Redesigning a minibinder against a Streptomyces acyl carrier protein

Our target was an acyl carrier protein from Streptomyces, one of the small proteins that ferry growing acyl chains between enzymes. The site was a largely helical surface, where small and hydrophobic side chains lay alongside several acidic residues and a tryptophan.

Here is the target: MAHAQHSPETVRTWLITCFAGHVRLPAQEIDPVRPFSDYGLNSVGSVGLAADIEDHCGVVVTADEMWDHPSVDALGLLIARKLADTPAGALDSAN

And here is the starting binder, with two helices in 64 residues: MKKSRGEEELERLARIAGEIEEALVEAALRGDDEEVRYLLRLYRLLLKWTLIAIEREEREEAAA

Computed backbone of the complex, before any changes:
Amino acid sequence: MAHAQHSPETVRTWLITCFAGHVRLPAQEIDPVRPFSDYGLNSVGSVGLAADIEDHCGVVVTADEMWDHPSVDALGLLIARKLADTPAGALDSAN
Amino acid sequence: MKKSRGEEELERLARIAGEIEEALVEAALRGDDEEVRYLLRLYRLLLKWTLIAIEREEREEAAA
């Protein structure tokens, strides 16, 4: 029963690891409530993070959404809400 | 001096595009094909964001 492959908890854990890679820090140094810019994420890095989210979770995050949700906690909640609105198999090979 | 929200968003997106374009040139001159491919992927998403911003401006103008 793999219905929770993109649960809020798994999204948050993945997002921490993904973001830590973008700023080249250990995941344990990431505070989920601090803004990404405090860790040195620049604008190009923000585009890269959004691209990784689309590739991993299958949801599109717009520029406004990235800028309005500038921390792991905020962005993680947004992603989880988008996944709840999108069926898990919608982006499979049956396109 | 006051700019609309849509103009400010498009200017921000244009600055990001310029940063990606500069990085692309530098990576291409180094022959770093993996970095070029990565940056092109980012550029594609930026274009999608820019189109969304343009379409939003067009709807707001039509509604006014």

Every structure and every binding outcome that follows was predicted by computer, and none was measured.

At the start, the binder's first helix lay against target Ser43, Val44 and Trp67. Its second helix covered target Val47, Gly48, Ala50 and Ala51, and formed salt bridges with target Glu54, Asp55 and Asp64. Substitutions were always in the binder, and each mutant was built from and compared with the best design so far, which I'll call the working design.

1. What Arg12Leu, Glu19Leu and Arg41His did to predicted binding was reduce it. On the first helix, Leu12 rested on target Trp67 as arginine had, and Leu19 settled against target Val44, which glutamate had only grazed. On the second, His41 made a hydrogen bond to target Asp55 in place of a salt bridge. Losing that charge pair may have outweighed the added packing, and the starting design stayed.

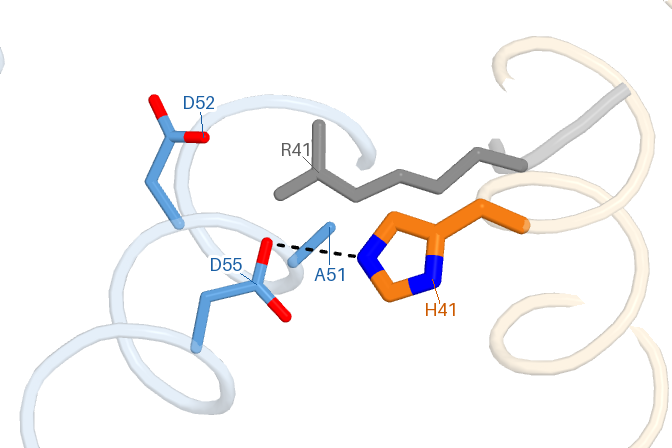
Arg41His near target Ala51, Asp52 and Asp55, with the old side chain gray, the new one orange and target residues blue. These views use one predicted model apiece and draw its polar contacts as dashes; the discussion ignores those that don't recur across predictions.

2. Scoring of Arg12Met, Ile16Thr and Arg56Lys placed the mutant about level with the working design, so it was not kept. Met12 left target Trp67 for Ser43, while Thr16 added a hydrogen bond to that serine and contact with target Val44. Lys56 preserved the salt bridge to target Asp64. Gains and losses may simply have balanced.

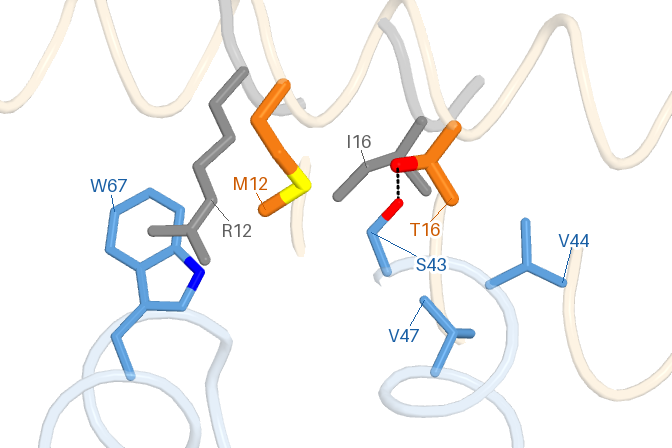
Ile16Thr and Arg12Met with target Ser43, Val44, Val47 and Trp67.

3. Arg12Trp, Arg41Tyr and Ala64Gln yielded a binder predicted to be looser. Trp12 kept the contact with target Trp67, reached target Ser46 and Ala63, and hydrogen-bonded to target Ser43. Tyr41 leaned on target Ala51 but exchanged the Asp55 salt bridge for a hydrogen bond, and the binder's last residue made no lasting contact. Again, the missing charge was a plausible cause.

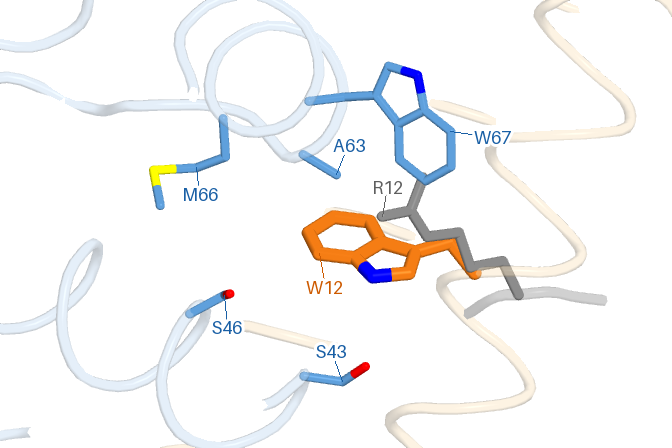
Arg12Trp among target Ser43, Ser46, Ala63, Met66 and Trp67.

4. Following Leu45Tyr, Trp49Phe and Arg56Lys, all on the second helix, the target was expected to be bound less well. Tyr45 hydrogen-bonded to target Asp55 but gave up leucine's contacts with target Val47 and Ala50. Phe49 covered less surface than tryptophan and could not donate its hydrogen bond to the target's Val61 backbone, while Lys56 hardly reached target Asp64. Tyrosine may have been too bulky here, although any of these losses could have mattered.

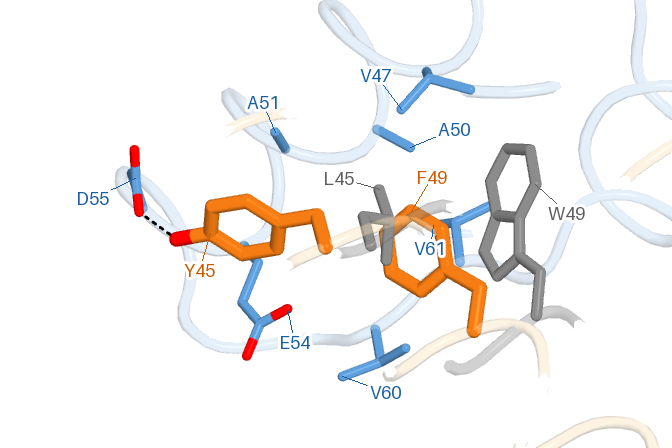
Trp49Phe and Leu45Tyr near target Val47, Ala50, Ala51, Asp55 and Val61.

5. The substitutions Lys2Pro, Ala23Leu and Leu45Ile enhanced predicted affinity, and this mutant became the working design. Leu23, on the first helix, reached target Val44, which alanine had not. Ile45 kept target Val47 and Ala51 but lost Ala50, and binder Arg41 gained contact with target Ala51. Position 2 stayed off the interface. The added hydrophobic cover offered a likely explanation, though it was never tested alone.

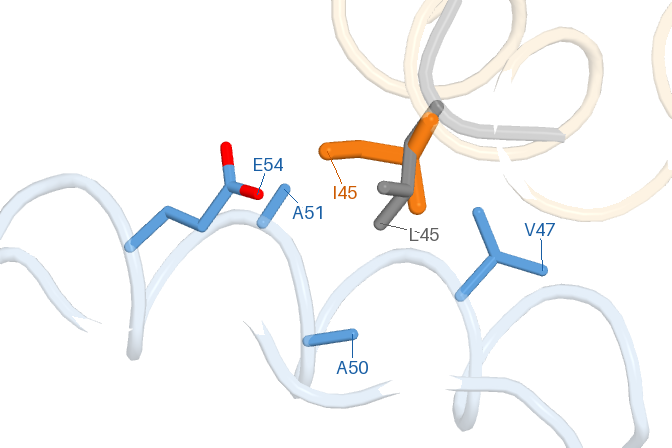
Leu45Ile facing target Val47, Ala50, Ala51 and Glu54.

6. The effect of Glu8Ile, Glu57Asn and Glu58Arg on computed binding was to improve it, and all three were carried forward. None of these positions held a steady contact before or after, so the contacts did not explain the gain. Removing three negative charges and adding a positive one may have suited the acidic site from a distance.

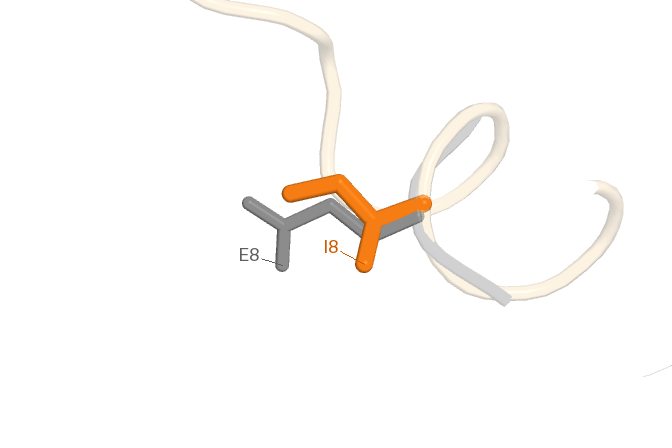
Glu8Ile, with no target residue near enough to be drawn.

7. With Leu13Met and Leu42Ala, the prediction placed the mutant far below the working design. Position 13 only brushed target Ala63 with either side chain. On the second helix, Leu42 had lain across target Val47 and Gly48, whereas alanine reached only the valine. Glycine leaves room for a partner's side chain, and underfilling that room was probably costly, even though binder Tyr38 now met target His22 and Gly48.

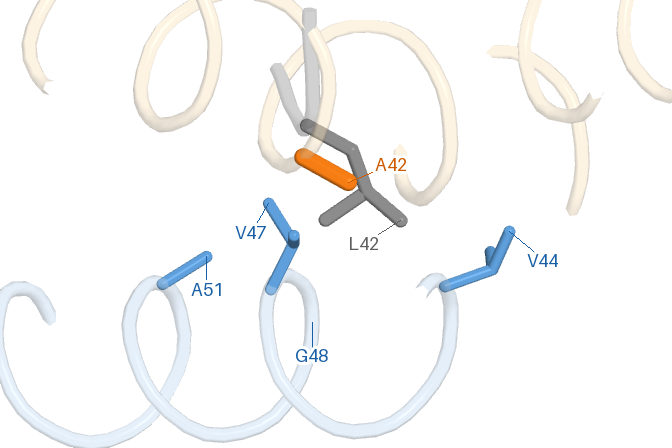
Leu42Ala opposite target Val44, Val47, Gly48 and Ala51.

8. Arg12Phe, Arg15Glu and Trp49Leu yielded a binder modelled as roughly equivalent to the working design, which stayed in place. Leu49 lost tryptophan's broad packing and hydrogen bond, merely skimming the target loop from Val60 to Thr62, and binder Ile52 left that loop. Meanwhile Phe12 added target Ser43 and Ala63 to its Trp67 contact, and binder Glu9 hydrogen-bonded to the target's Asp64 backbone. Position 15 had no regular partner. The first helix seemed to recover what the second gave up.

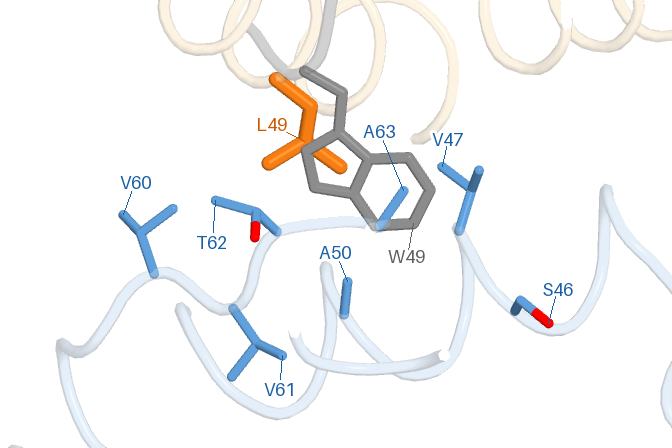
Trp49Leu beside target Val47, Ala50 and Val60 through Ala63.

9. After Arg41His, Leu42Phe and Lys48Tyr, the target was predicted to be bound far worse. The second helix lost its salt bridges to target Asp55 and Glu54, with His41 hydrogen-bonding to the former and Tyr48 turning to target Val60. Phe42 kept leucine's contacts and added target Val44. Extra aromatic packing apparently could not replace the charge pairs, and phenylalanine may itself have fitted poorly.

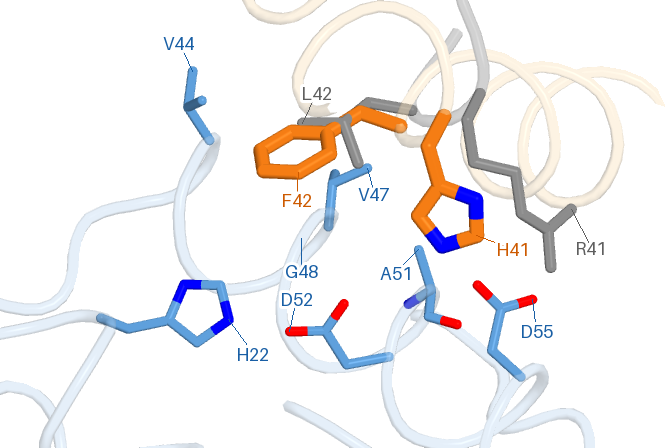
Leu42Phe and Arg41His with target Val44, Val47, Gly48, Ala51 and Asp55.

10. The substitutions Arg12Tyr and Leu42Thr sharply reduced predicted affinity. Tyr12 kept target Trp67 and added Ser43, and Thr42 still touched target Val47 and Gly48, so the contacts alone gave no clear reason. But alanine, phenylalanine and threonine at binder position 42 had now each accompanied a large drop, suggesting that both the shape and the hydrophobicity of leucine mattered.

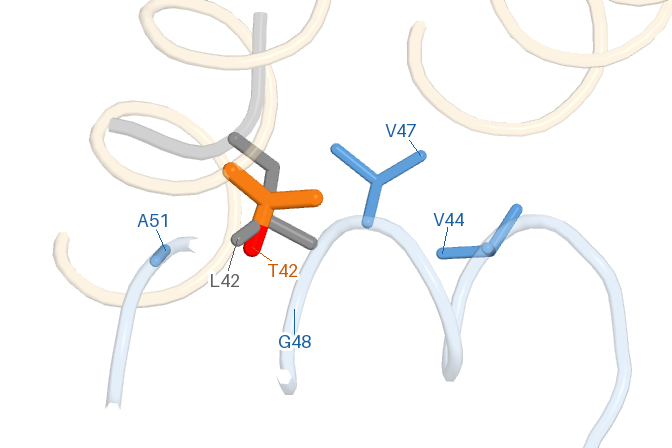
Leu42Thr against target Val44, Val47, Gly48 and Ala51.

11. What Arg12Trp, Ile16Thr and Trp49Leu did to modelled binding was improve it, giving a new working design. Where arginine had met only target Trp67, Trp12 also spanned target Ser43, Ser46, Val47 and Ala63. Thr16 stayed on target Ser43, and Leu49 again surrendered most of tryptophan's contact. Binder Ile8 now reached target Trp67, and binder Glu9 bonded to the target's Asp64 backbone. The broad ring at position 12 probably helped, though context mattered: the third mutant had carried it too, with Trp49 present and Arg41 gone.

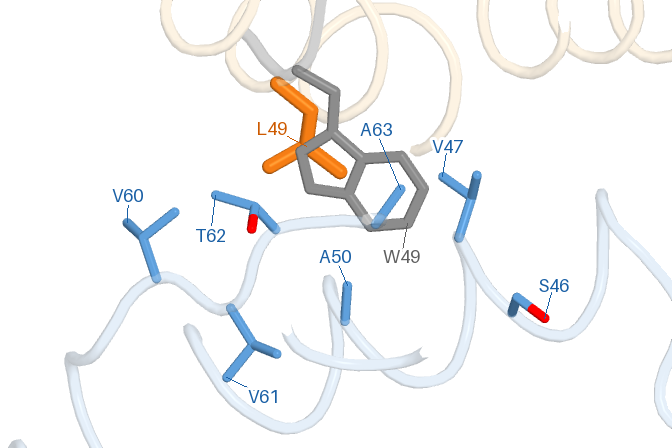
Trp49Leu near target Val47, Ala50, Val60, Val61, Thr62 and Ala63.

12. Scoring of Arg5His, Thr16Lys and Glu19Leu put the mutant far below the working design. Along the first helix, Arg5 had formed salt bridges with target Asp64 and Asp68, Thr16 had rested on target Ser43, and Glu19 had hydrogen-bonded to that serine. The mutant could not be placed reliably on the target, so its contacts were unknown. Lost polar partners and crowding by lysine were both possibilities.

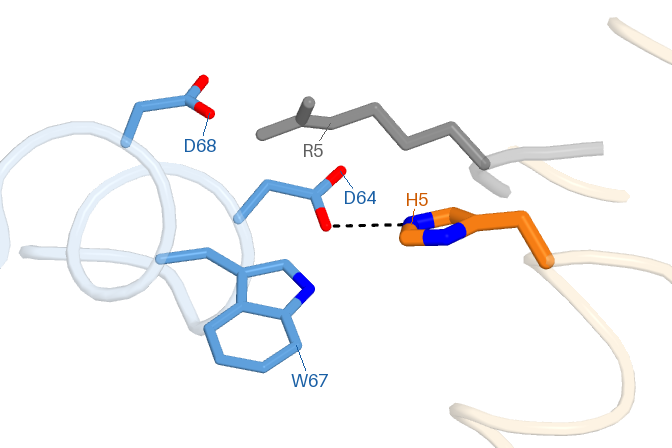
Arg5His with target Asp64, Trp67 and Asp68.

13. Arg5Met and Glu9Lys, applied to this binder, yielded a looser predicted complex. Met5 lay on target Trp67 instead of pairing with target Asp64 and Asp68. Lys9 turned a like-charge encounter with target Asp64 into a salt bridge, but lost glutamate's backbone hydrogen bond, and binder Trp12 slipped off target Val47 and Ala63. The new charge pair apparently did not repay those losses.

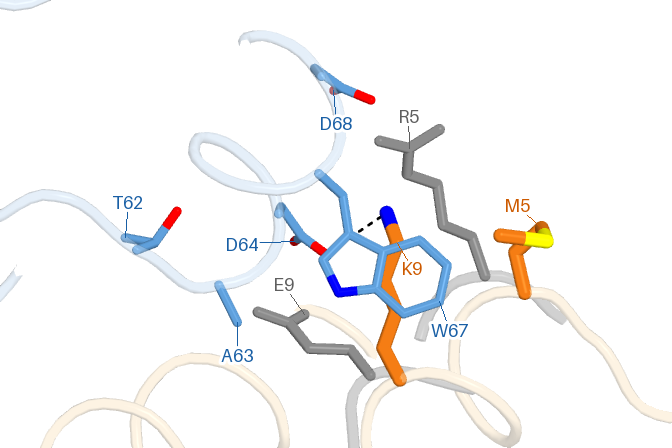
Glu9Lys and Arg5Met beside target Ala63, Asp64, Trp67 and Asp68.

14. Following Ile45Thr and Ala64Gln, the target was expected to be bound better, and both substitutions joined the working design. Thr45 retained target Val47 and Ala51 and added Ala50, while binder Lys48 now nestled against target Glu54. Binder Gln64 had no steady contact, making threonine the likelier contributor. Branched like isoleucine but smaller, it may have let the helix sit more snugly on the target's alanines.

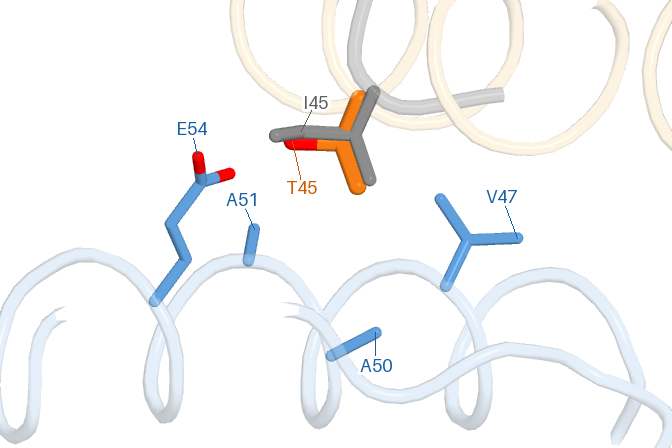
Ile45Thr facing target Val47, Ala50, Ala51 and Glu54.

15. The substitutions Glu22Ala, Arg30Ala and Arg56Lys were essentially neutral for predicted affinity and were not retained. Positions 22 and 30, on the first helix, remained off the interface. Lys56 formed a salt bridge with target Asp64, which arginine by now only grazed. Perhaps it added little because binder Arg5 already paired with that aspartate.

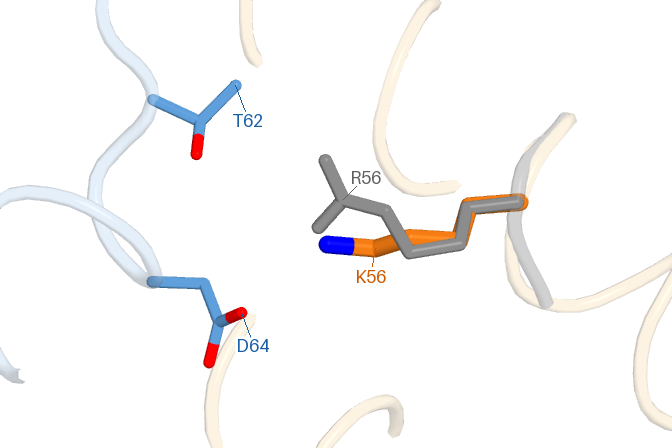
Arg56Lys near target Thr62 and Asp64.

16. The effect of Glu9Ile, Leu49Phe and Arg56Ile on predicted binding was to reduce it greatly. Ile9 still touched target Asp64 and Trp67, but its side chain could not make the backbone hydrogen bond. Phe49 traded target Thr62 for Ala50, Val61 and Ala63, and Ile56 lost arginine's faint contact. Binder Trp12 also came away from target Val47. The missing bond, or displacement by the larger ring, may have unsettled the interface.

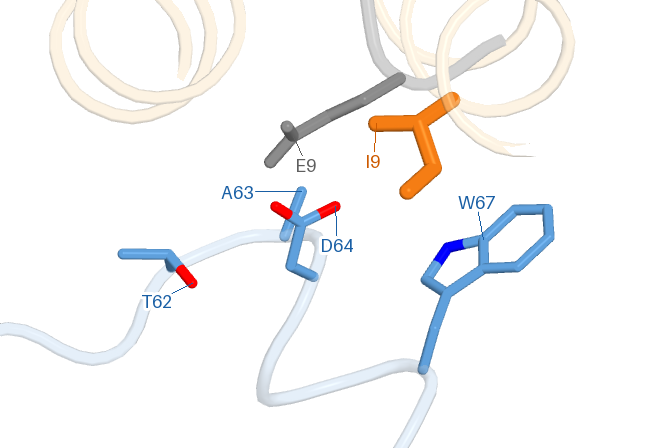
Glu9Ile with target Thr62, Ala63, Asp64 and Trp67.

That left the fourteenth mutant as the best overall, combining the substitutions of mutants 5, 6, 11 and 14. It was predicted to bind far better than the starting design, with a confidently modelled interface.

Here is its sequence: MPKSRGEIELEWLARTAGEIEELLVEAALRGDDEEVRYLLRLYRTLLKLTLIAIERNRREEAAQ

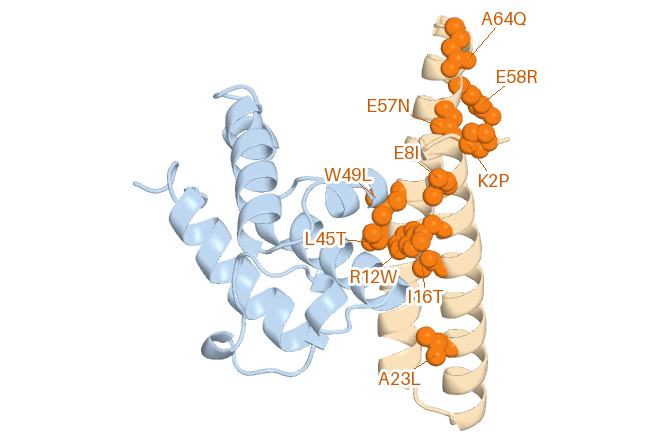
The whole final complex, with the target pale blue, the binder pale orange and side chains that differ from the start as orange spheres.

So what did this target want from a binder? The substitutions came in groups, so the lesson at each position remains an inference. On the first helix, the predictions favored a broad aromatic, Trp12, stretching from target Ser43 to Trp67. Around it, binder Arg5 paired with target Asp64 and Asp68, and binder Glu9 bonded to the target backbone despite the like charge nearby. Aliphatic side chains at binder position 8 and at positions 20 and 23 covered target Trp67 and Val44 respectively, while polar Thr16 and Glu19 met target Ser43.

On the second helix, the predictions favored Leu42 over target Val47 and Gly48, a compact Thr45 against the target's alanines, and positive Arg41 and Lys48 facing target Asp52, Asp55 and Glu54. Leucine sufficed at binder position 49 when position 12 was aromatic. They disfavored mutants that replaced the binder's Leu42, Glu9 or Glu19, put tyrosine at 45 or phenylalanine at 49, or gave up the positive charge at 5, 41 or 48, even in exchange for new packing.